Mutating an antibody against ThiS

A lone lysine stands at the end of a strand on ThiS, between a mostly hydrophobic surface and a tail ending in two glycines. This patch of the bacterial sulfur carrier of thiamine biosynthesis was the binding site for an antibody Fv. All structures and binding effects here are model predictions, and experiments might show otherwise.

Target sequence: MISVNGKNLEPDNYALTAVMAVGGIDPGARGIAVALNDTVVPRGRWADTILSPGDRVEIVKVLQGG

Starting antibody: VH: QVQLVQSGAEVKKPGSSVKVSCKASGGSLRRAPVSWVRQAPGQGLEWMGWIFLAFEAINYAQKFQGRVIITADESSNTAYMELNSLKSEDTAVYYCAKGKDIDFTSGDWIADGAFGIWGQGTMVTVSS VL: DIVLTQTPLSLPVSLGDQASISCRSSQSLLDSDGNTYLHWYLQKPGQSPKLLIYKVSNRASGVPDRFSGSGSGTDFTLKISRVEAEDLGVYFCSQVTEDSPLTFGAGTKLELK

Folding the sequences together gives this model.
Amino acid sequence: MISVNGKNLEPDNYALTAVMAVGGIDPGARGIAVALNDTVVPRGRWADTILSPGDRVEIVKVLQGG
Amino acid sequence: QVQLVQSGAEVKKPGSSVKVSCKASGGSLRRAPVSWVRQAPGQGLEWMGWIFLAFEAINYAQKFQGRVIITADESSNTAYMELNSLKSEDTAVYYCAKGKDIDFTSGDWIADGAFGIWGQGTMVTVSS
Amino acid sequence: DIVLTQTPLSLPVSLGDQASISCRSSQSLLDSDGNTYLHWYLQKPGQSPKLLIYKVSNRASGVPDRFSGSGSGTDFTLKISRVEAEDLGVYFCSQVTEDSPLTFGAGTKLELK
Repeated sequence: MISVNGKNLEPDNYALTAVMAVGGIDPGARGIAVALNDTVVPRGRWADTILSPGDRVEIVKVLQGG
Repeated sequence: QVQLVQSGAEVKKPGSSVKVSCKASGGSLRRAPVSWVRQAPGQGLEWMGWIFLAFEAINYAQKFQGRVIITADESSNTAYMELNSLKSEDTAVYYCAKGKDIDFTSGDWIADGAFGIWGQGTMVTVSS
Repeated sequence: DIVLTQTPLSLPVSLGDQASISCRSSQSLLDSDGNTYLHWYLQKPGQSPKLLIYKVSNRASGVPDRFSGSGSGTDFTLKISRVEAEDLGVYFCSQVTEDSPLTFGAGTKLELK
């Protein structure tokens, strides 16, 4: 069980990008920022980030002008 | 009920710098982008950039890249905009502004650039 | 940058008139997520701008229902069904996209005849 934007999810695949996709969030989309347990995950680290049970993932879309 | 209160008016000489503060009360600056927008006398509005503390992210409008520095201090709940190498055309009222907080429990995850809360503005006059 | 063209630049009215203000963008504002991030503000003399409408048609909190927004793609309209004295001032549209800086229209001054 993990949390994505405050909603519980039981993923088959604990890779961050797979969890984003199941949550309806395109990991290839622009303007997205990710925090794992209140720590920012830079985009260069998404592909090799594996989540654990109890993790909190927070995702925001921030447009170019804010 | 967030309120933004900015520092007082400034008169500057060309070539100098200005740093305007924007202190929030009634809520934290952490959970939304804080933007800076300026308005020259009798003119329209011009977006300068934003800072988003929760994600350690900053973005500058290309026109100001290299001259503007936007920072924030979470402990004092204050955002700052510093504009360097001032010219007479930088004479303007400078506003800080923010939109709604990102609320991850409700699924509201998009910072949409709609500024519901504005500071009172800070007049910066650049003259010889 | 995306240019927002507002028309008219000045709109003289009598109190009680219907008013209509246009904002046209140099390119489509439809985002890949299906939303359109086109917003409207009112700035009264000596005041900060105040958000009226966000995402084309949603009224901000406390904004009377005589204000309505509509449009899509490149063409957007703000309407005031019955102008009141408190509605006078300068109206700005603004846009945000994934790839372009936030820009504002030049403004439309709503003023008494």

Numbering is sequential along each chain, without an antibody numbering scheme. Antibody residues are marked VH or VL, and unmarked residues belong to ThiS. At the start, CDR-H3 made backbone hydrogen bonds with that lysine, Lys61, and acidic VL residues paired with its charge. CDR-H2 covered nearby valines, while both chains held the tail. Each design was built on the best design so far and compared with it.

With VH Phe104Trp and VH Asp112Glu, computed binding went down. VH Phe104 had packed against Asn5, Glu58, Ile59 and Val60. The tryptophan instead lay against another patch, including Val4, Leu9 and Val22, suggesting that the larger ring did not fit the original spot. VH 112 only grazed the tail with either side chain.

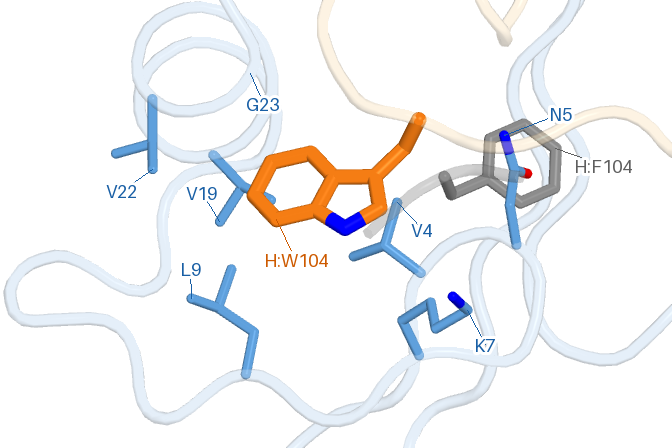
VH Phe104Trp near target Val4, Asn5, Leu9 and Val22, with the old binder laid onto the new pose (old side chain gray, new orange, target blue). In every panel, a dashed line is a polar contact in that particular model; a bond that most other predictions lack is treated as absent in the text.

VL Thr97Phe with VL Ser100Ala left predicted affinity about the same. VL 97 lost its backbone hydrogen bond to Gln64, but VL Glu98 gained one, perhaps compensating. VL 100 stayed at the fringe.

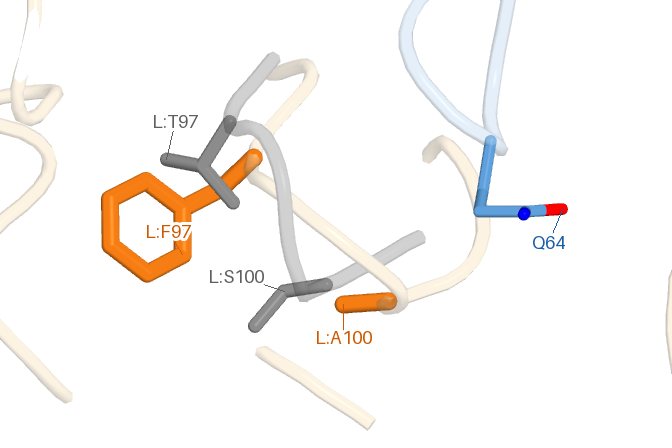
VL Thr97Phe and VL Ser100Ala with target Gln64.

The design carrying VH Phe55Tyr and VH Ala57Ile was predicted to bind better and became the best design so far. The tyrosine kept the ring's contacts with Ala33, Val34 and Val60 and added Ala35. The isoleucine reached Val62, where alanine had made no steady contact. Broader hydrophobic packing may have outweighed the hydrogen bonds lost at the tail, though neither mutation could be credited alone.

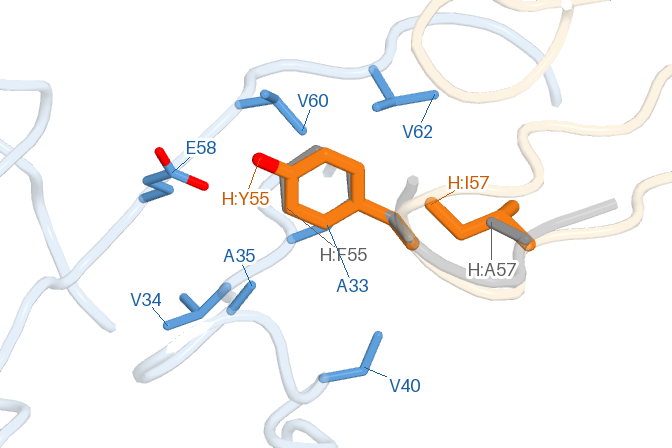
VH Phe55Tyr and VH Ala57Ile with target Ala33, Ala35, Val60 and Val62.

VH Ala111Leu made little difference to computed binding and was not kept. Like alanine, leucine bonded to the Lys61 backbone and packed on Val62. Meanwhile, VH Phe52 lost contact with Val62, and VH Phe104 with Ile59.

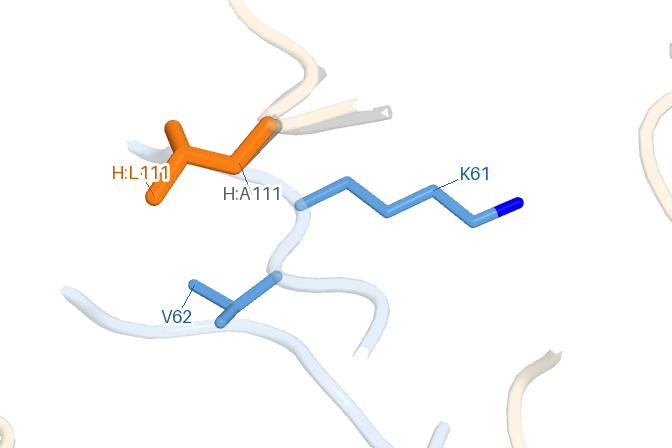
VH Ala111Leu with target Lys61 and Val62.

Predicted affinity held steady with VH Phe115Thr. Neither side chain at this CDR-H3 position made steady contact with ThiS.

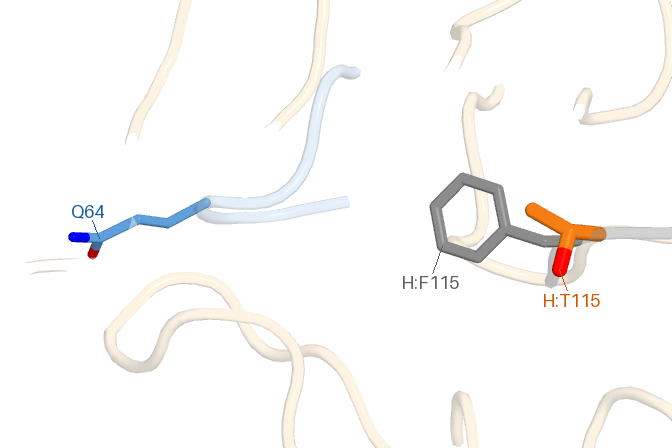
VH Phe115Thr with target Gln64.

VH Ala54Leu was predicted to strengthen binding and was carried forward. Alanine had only brushed Val40, whereas the longer leucine packed against Ala35 and Asp38. CDR-H1 also engaged Asp38, through a hydrogen bond from VH Arg30 to its backbone and a salt bridge from VH Arg31. Filling this edge may have helped settle the neighboring loop.

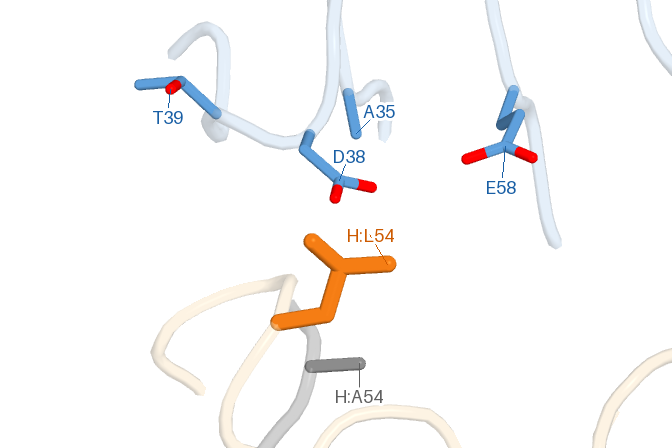
VH Ala54Leu with target Ala35 and Asp38.

After VH Phe52Val, computed binding went down sharply. The phenylalanine had only grazed Val60, and valine made no steady contact. However, VH Tyr55 lost a hydrogen bond that it had by then formed with the Glu58 backbone. The ring at VH 52 probably supported the shape of CDR-H2.

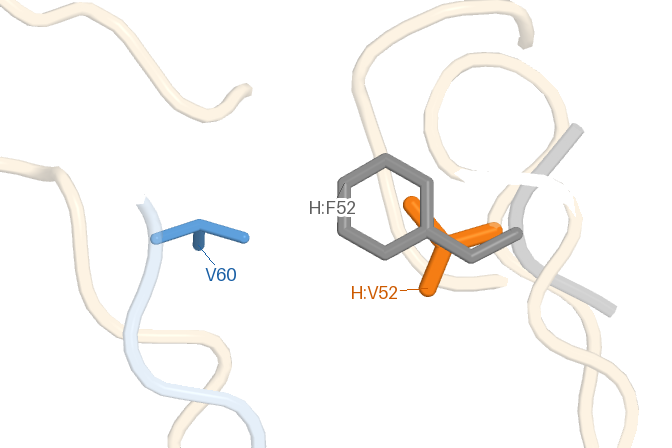
VH Phe52Val with target Val60.

Combining VH Pro33Thr and VL Ser100Thr gave a design predicted to bind far worse. VH 33 still packed on Gly66 and VL 100 remained peripheral, but VH Arg30 and VH Leu54 lost their hold on Asp38. Removing the rigid proline may have loosened CDR-H1, although its effect was not isolated.

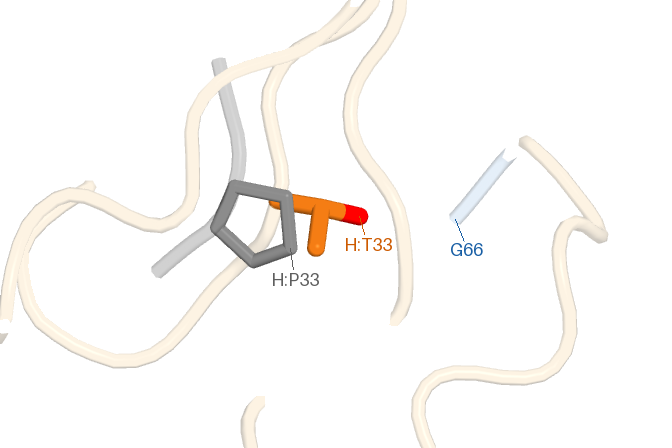
VH Pro33Thr with target Gly66.

Predicted affinity decreased greatly with VH Arg30Tyr and VH Tyr55Phe. The tyrosine at VH 30 hardly reached Asp38, giving up the arginine's hydrogen bond. Phenylalanine at VH 55 packed broadly but had no hydroxyl to offer the Glu58 backbone. Either loss could have mattered.

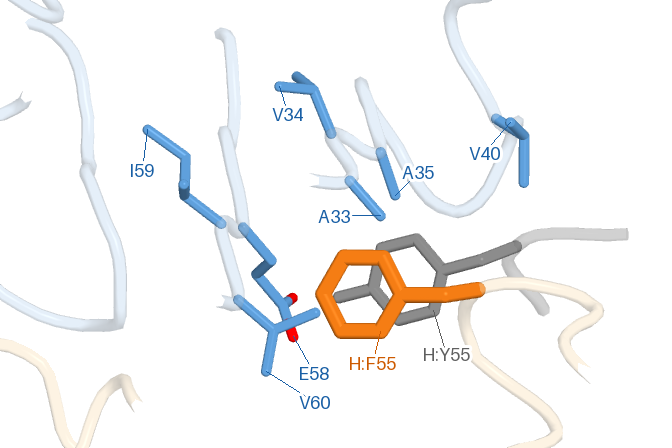
VH Tyr55Phe with target Ala33, Ala35, Glu58 and Val60.

VH Trp50Gln together with VH Tyr55Trp was predicted to weaken binding. VH Trp50 had covered Val62, Gly65 and Gly66, while the smaller, polar glutamine touched Gln64 and bonded to the Gly65 backbone. Tryptophan at VH 55 packed widely but missed the bond to Glu58. VH Arg31 also lost its salt bridges to Asp38 and Glu58, so the cost may have been spread across several loops.

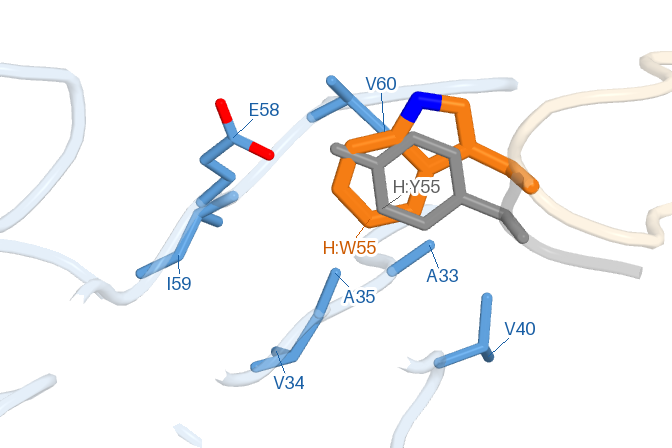
VH Tyr55Trp with target Ala33, Glu58, Ile59 and Val60.

For VH Tyr55Phe paired with VL Glu98Gly, computed binding went down steeply. The hydrogen bond to Glu58 disappeared again. Glycine also gave up the glutamate's packing and salt bridge with Lys61 and its backbone bond to Gln64, leaving several possible causes.

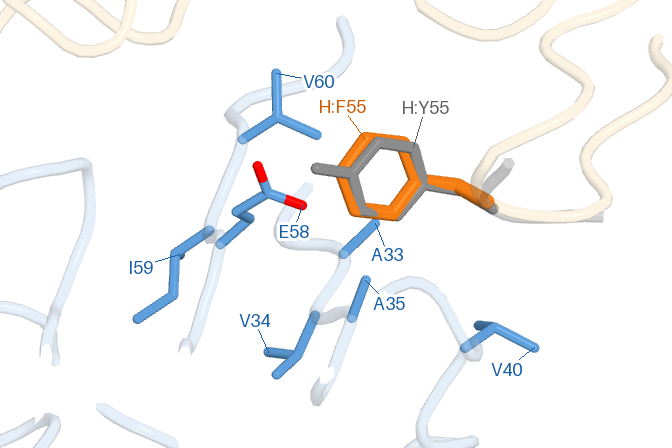
VH Tyr55Phe with target Val34, Ala35, Glu58 and Val60.

With VH Arg31His, the antibody was predicted to bind worse. The long, positive arginine had bridged Asp38 and Glu58, while the shorter, mostly neutral histidine only hydrogen-bonded to Asp38. A new salt bridge from VH Arg30 to Asp38 apparently did not make up the difference.

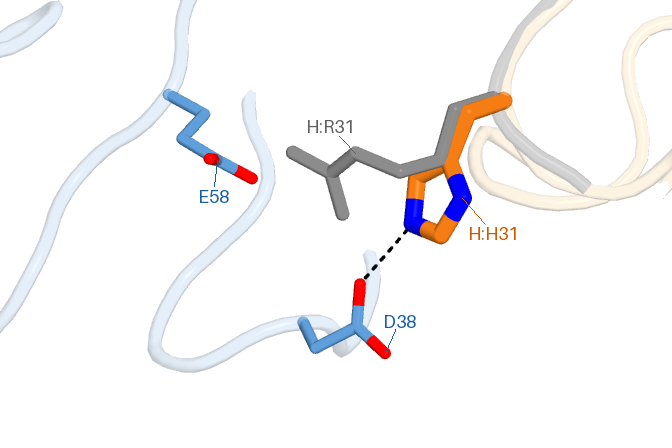
VH Arg31His with target Asp38 and Glu58.

VL Ser100Asn left computed binding essentially unchanged. Both small polar side chains only skimmed Gln64, and a new bond from VH Ser35 to the Gly65 backbone brought no evident benefit.

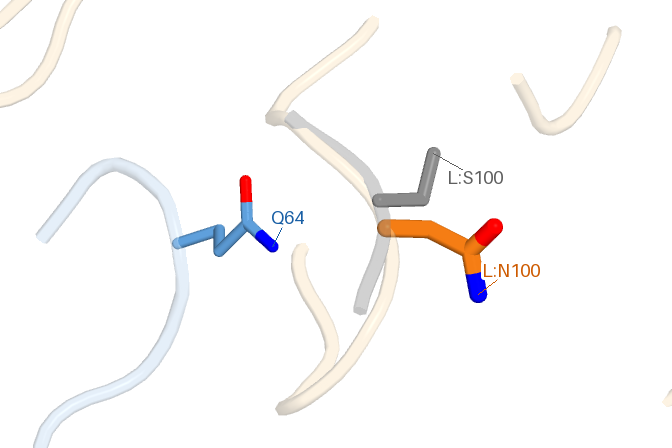
VL Ser100Asn with target Gln64.

VH Leu54Phe and VH Glu56Gly were together predicted to weaken binding greatly. Phenylalanine retained the contacts with Ala35 and Asp38, but glycine lost the packing on Val40. VH Tyr55 slipped from Ala35 and Glu58, and VH Arg30 lost its bond to Asp38. Extra bulk on one side of the tyrosine, or flexibility on the other, may have displaced it.

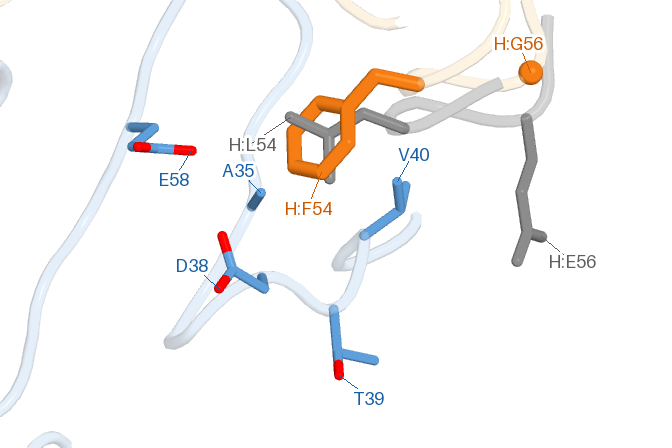
VH Leu54Phe and VH Glu56Gly with target Ala35, Asp38 and Val40.

The pair VH Pro33Leu and VH Ile57Leu decreased predicted affinity. VH 33 still touched Gly66, but leucine at VH 57 left Val62 and only brushed Ala33. Isoleucine's branching may suit that spot better, though the missing proline could also have been responsible.

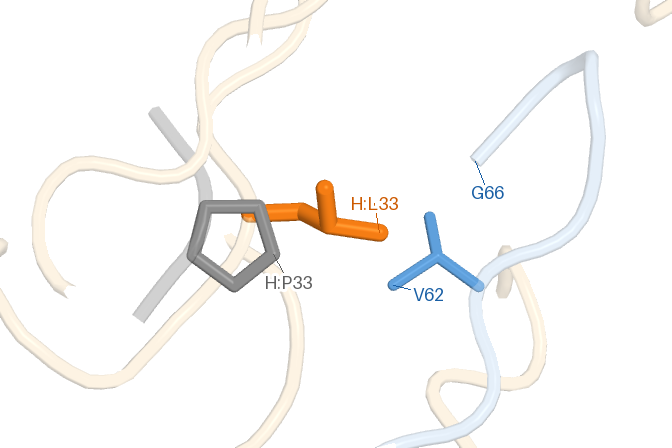
VH Pro33Leu with target Val62 and Gly66.

On its own, VH Tyr55Phe was predicted to bind far worse. Packing on Ala33, Val34, Ala35 and Val60 survived, and only the hydrogen bond to the Glu58 backbone vanished. This pointed to the hydroxyl as an anchor, whose removal could by itself explain the large drops in both earlier designs containing this mutation.

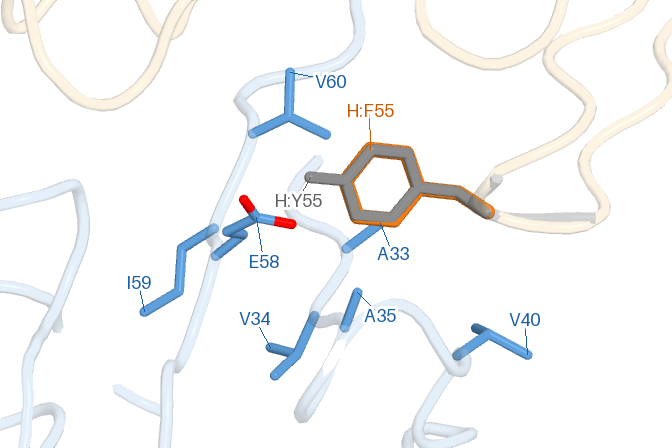
VH Tyr55Phe with target Ala33, Val34, Glu58 and Val60.

With VL Glu98Asn, predicted affinity barely moved. Asparagine gave up the salt bridge to Lys61 but packed on Leu63 and bonded to the Gln64 backbone. A negative charge thus seemed dispensable here when other contacts replaced it.

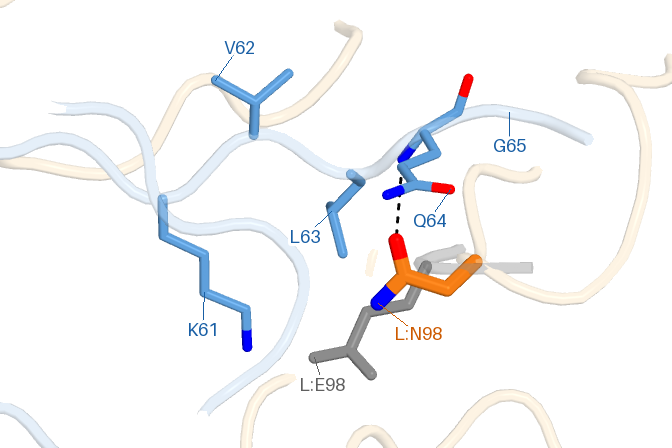
VL Glu98Asn with target Lys61, Leu63 and Gln64.

Computed binding went up with VH Ile110Thr and VH Ala111Leu, and both were kept. Threonine held the contact with Lys61 and added Leu63. Leucine preserved the backbone bond to Lys61 and packed on Val60, Val62 and Gly66. VH Arg30 gained a salt bridge to Asp38, while VH Ile102 left Val60. Since VH Ala111Leu alone had been neutral in an earlier background, the smaller neighbor may have let it settle, though the threonine itself or the intervening VH Ala54Leu could also account for the difference.

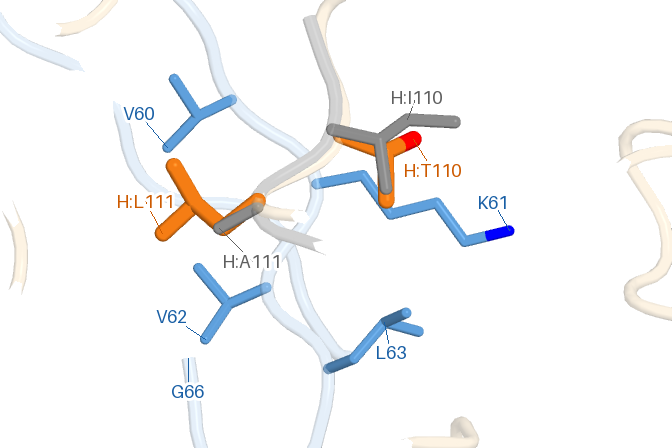
VH Ile110Thr and VH Ala111Leu with target Val60, Lys61, Val62, Leu63 and Gly66.

That design was the best overall, carrying Ala54Leu, Phe55Tyr, Ala57Ile, Ile110Thr and Ala111Leu, all in VH. It was predicted to bind far better than the start, with a confidently modelled interface.

Final antibody: VH: QVQLVQSGAEVKKPGSSVKVSCKASGGSLRRAPVSWVRQAPGQGLEWMGWIFLLYEIINYAQKFQGRVIITADESSNTAYMELNSLKSEDTAVYYCAKGKDIDFTSGDWTLDGAFGIWGQGTMVTVSS VL: DIVLTQTPLSLPVSLGDQASISCRSSQSLLDSDGNTYLHWYLQKPGQSPKLLIYKVSNRASGVPDRFSGSGSGTDFTLKISRVEAEDLGVYFCSQVTEDSPLTFGAGTKLELK

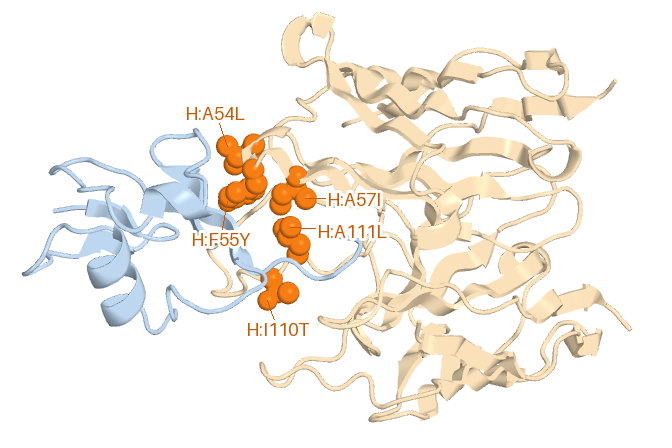
The final complex, with ThiS pale blue, the antibody pale orange and side chains that differ from the start as orange spheres.

Against ThiS, the predictions favor hydrophobic cover over Ala33 to Ala35 and Val60 to Val62, with polar anchors at the edges. VH 55 does best as tyrosine, whose ring packs while its hydroxyl can reach the Glu58 backbone. Leucine suits VH 54 and isoleucine VH 57, with phenylalanine at VH 52 as likely support. Arginine at VH 31, aided by VH Arg30, matches acidic Asp38 and Glu58. Around Lys61, the favored arrangement combines backbone bonds from VH Trp109 and VH Leu111, the adjacent VH Thr110, and a salt bridge from VL Asp31. VH Trp50 and CDR-L3 hold the tail.

The predictions argue most clearly against removing the VH 55 hydroxyl, shrinking VH 52 or giving up the charge at VH 31. Paired mutations also suggest caution about replacing VH Pro33 or VH Trp50, enlarging VH 104, or putting glycine at VH 56. The changes tried at VL 100 and VH 115, which have little or no contact with ThiS, offered no predicted gain.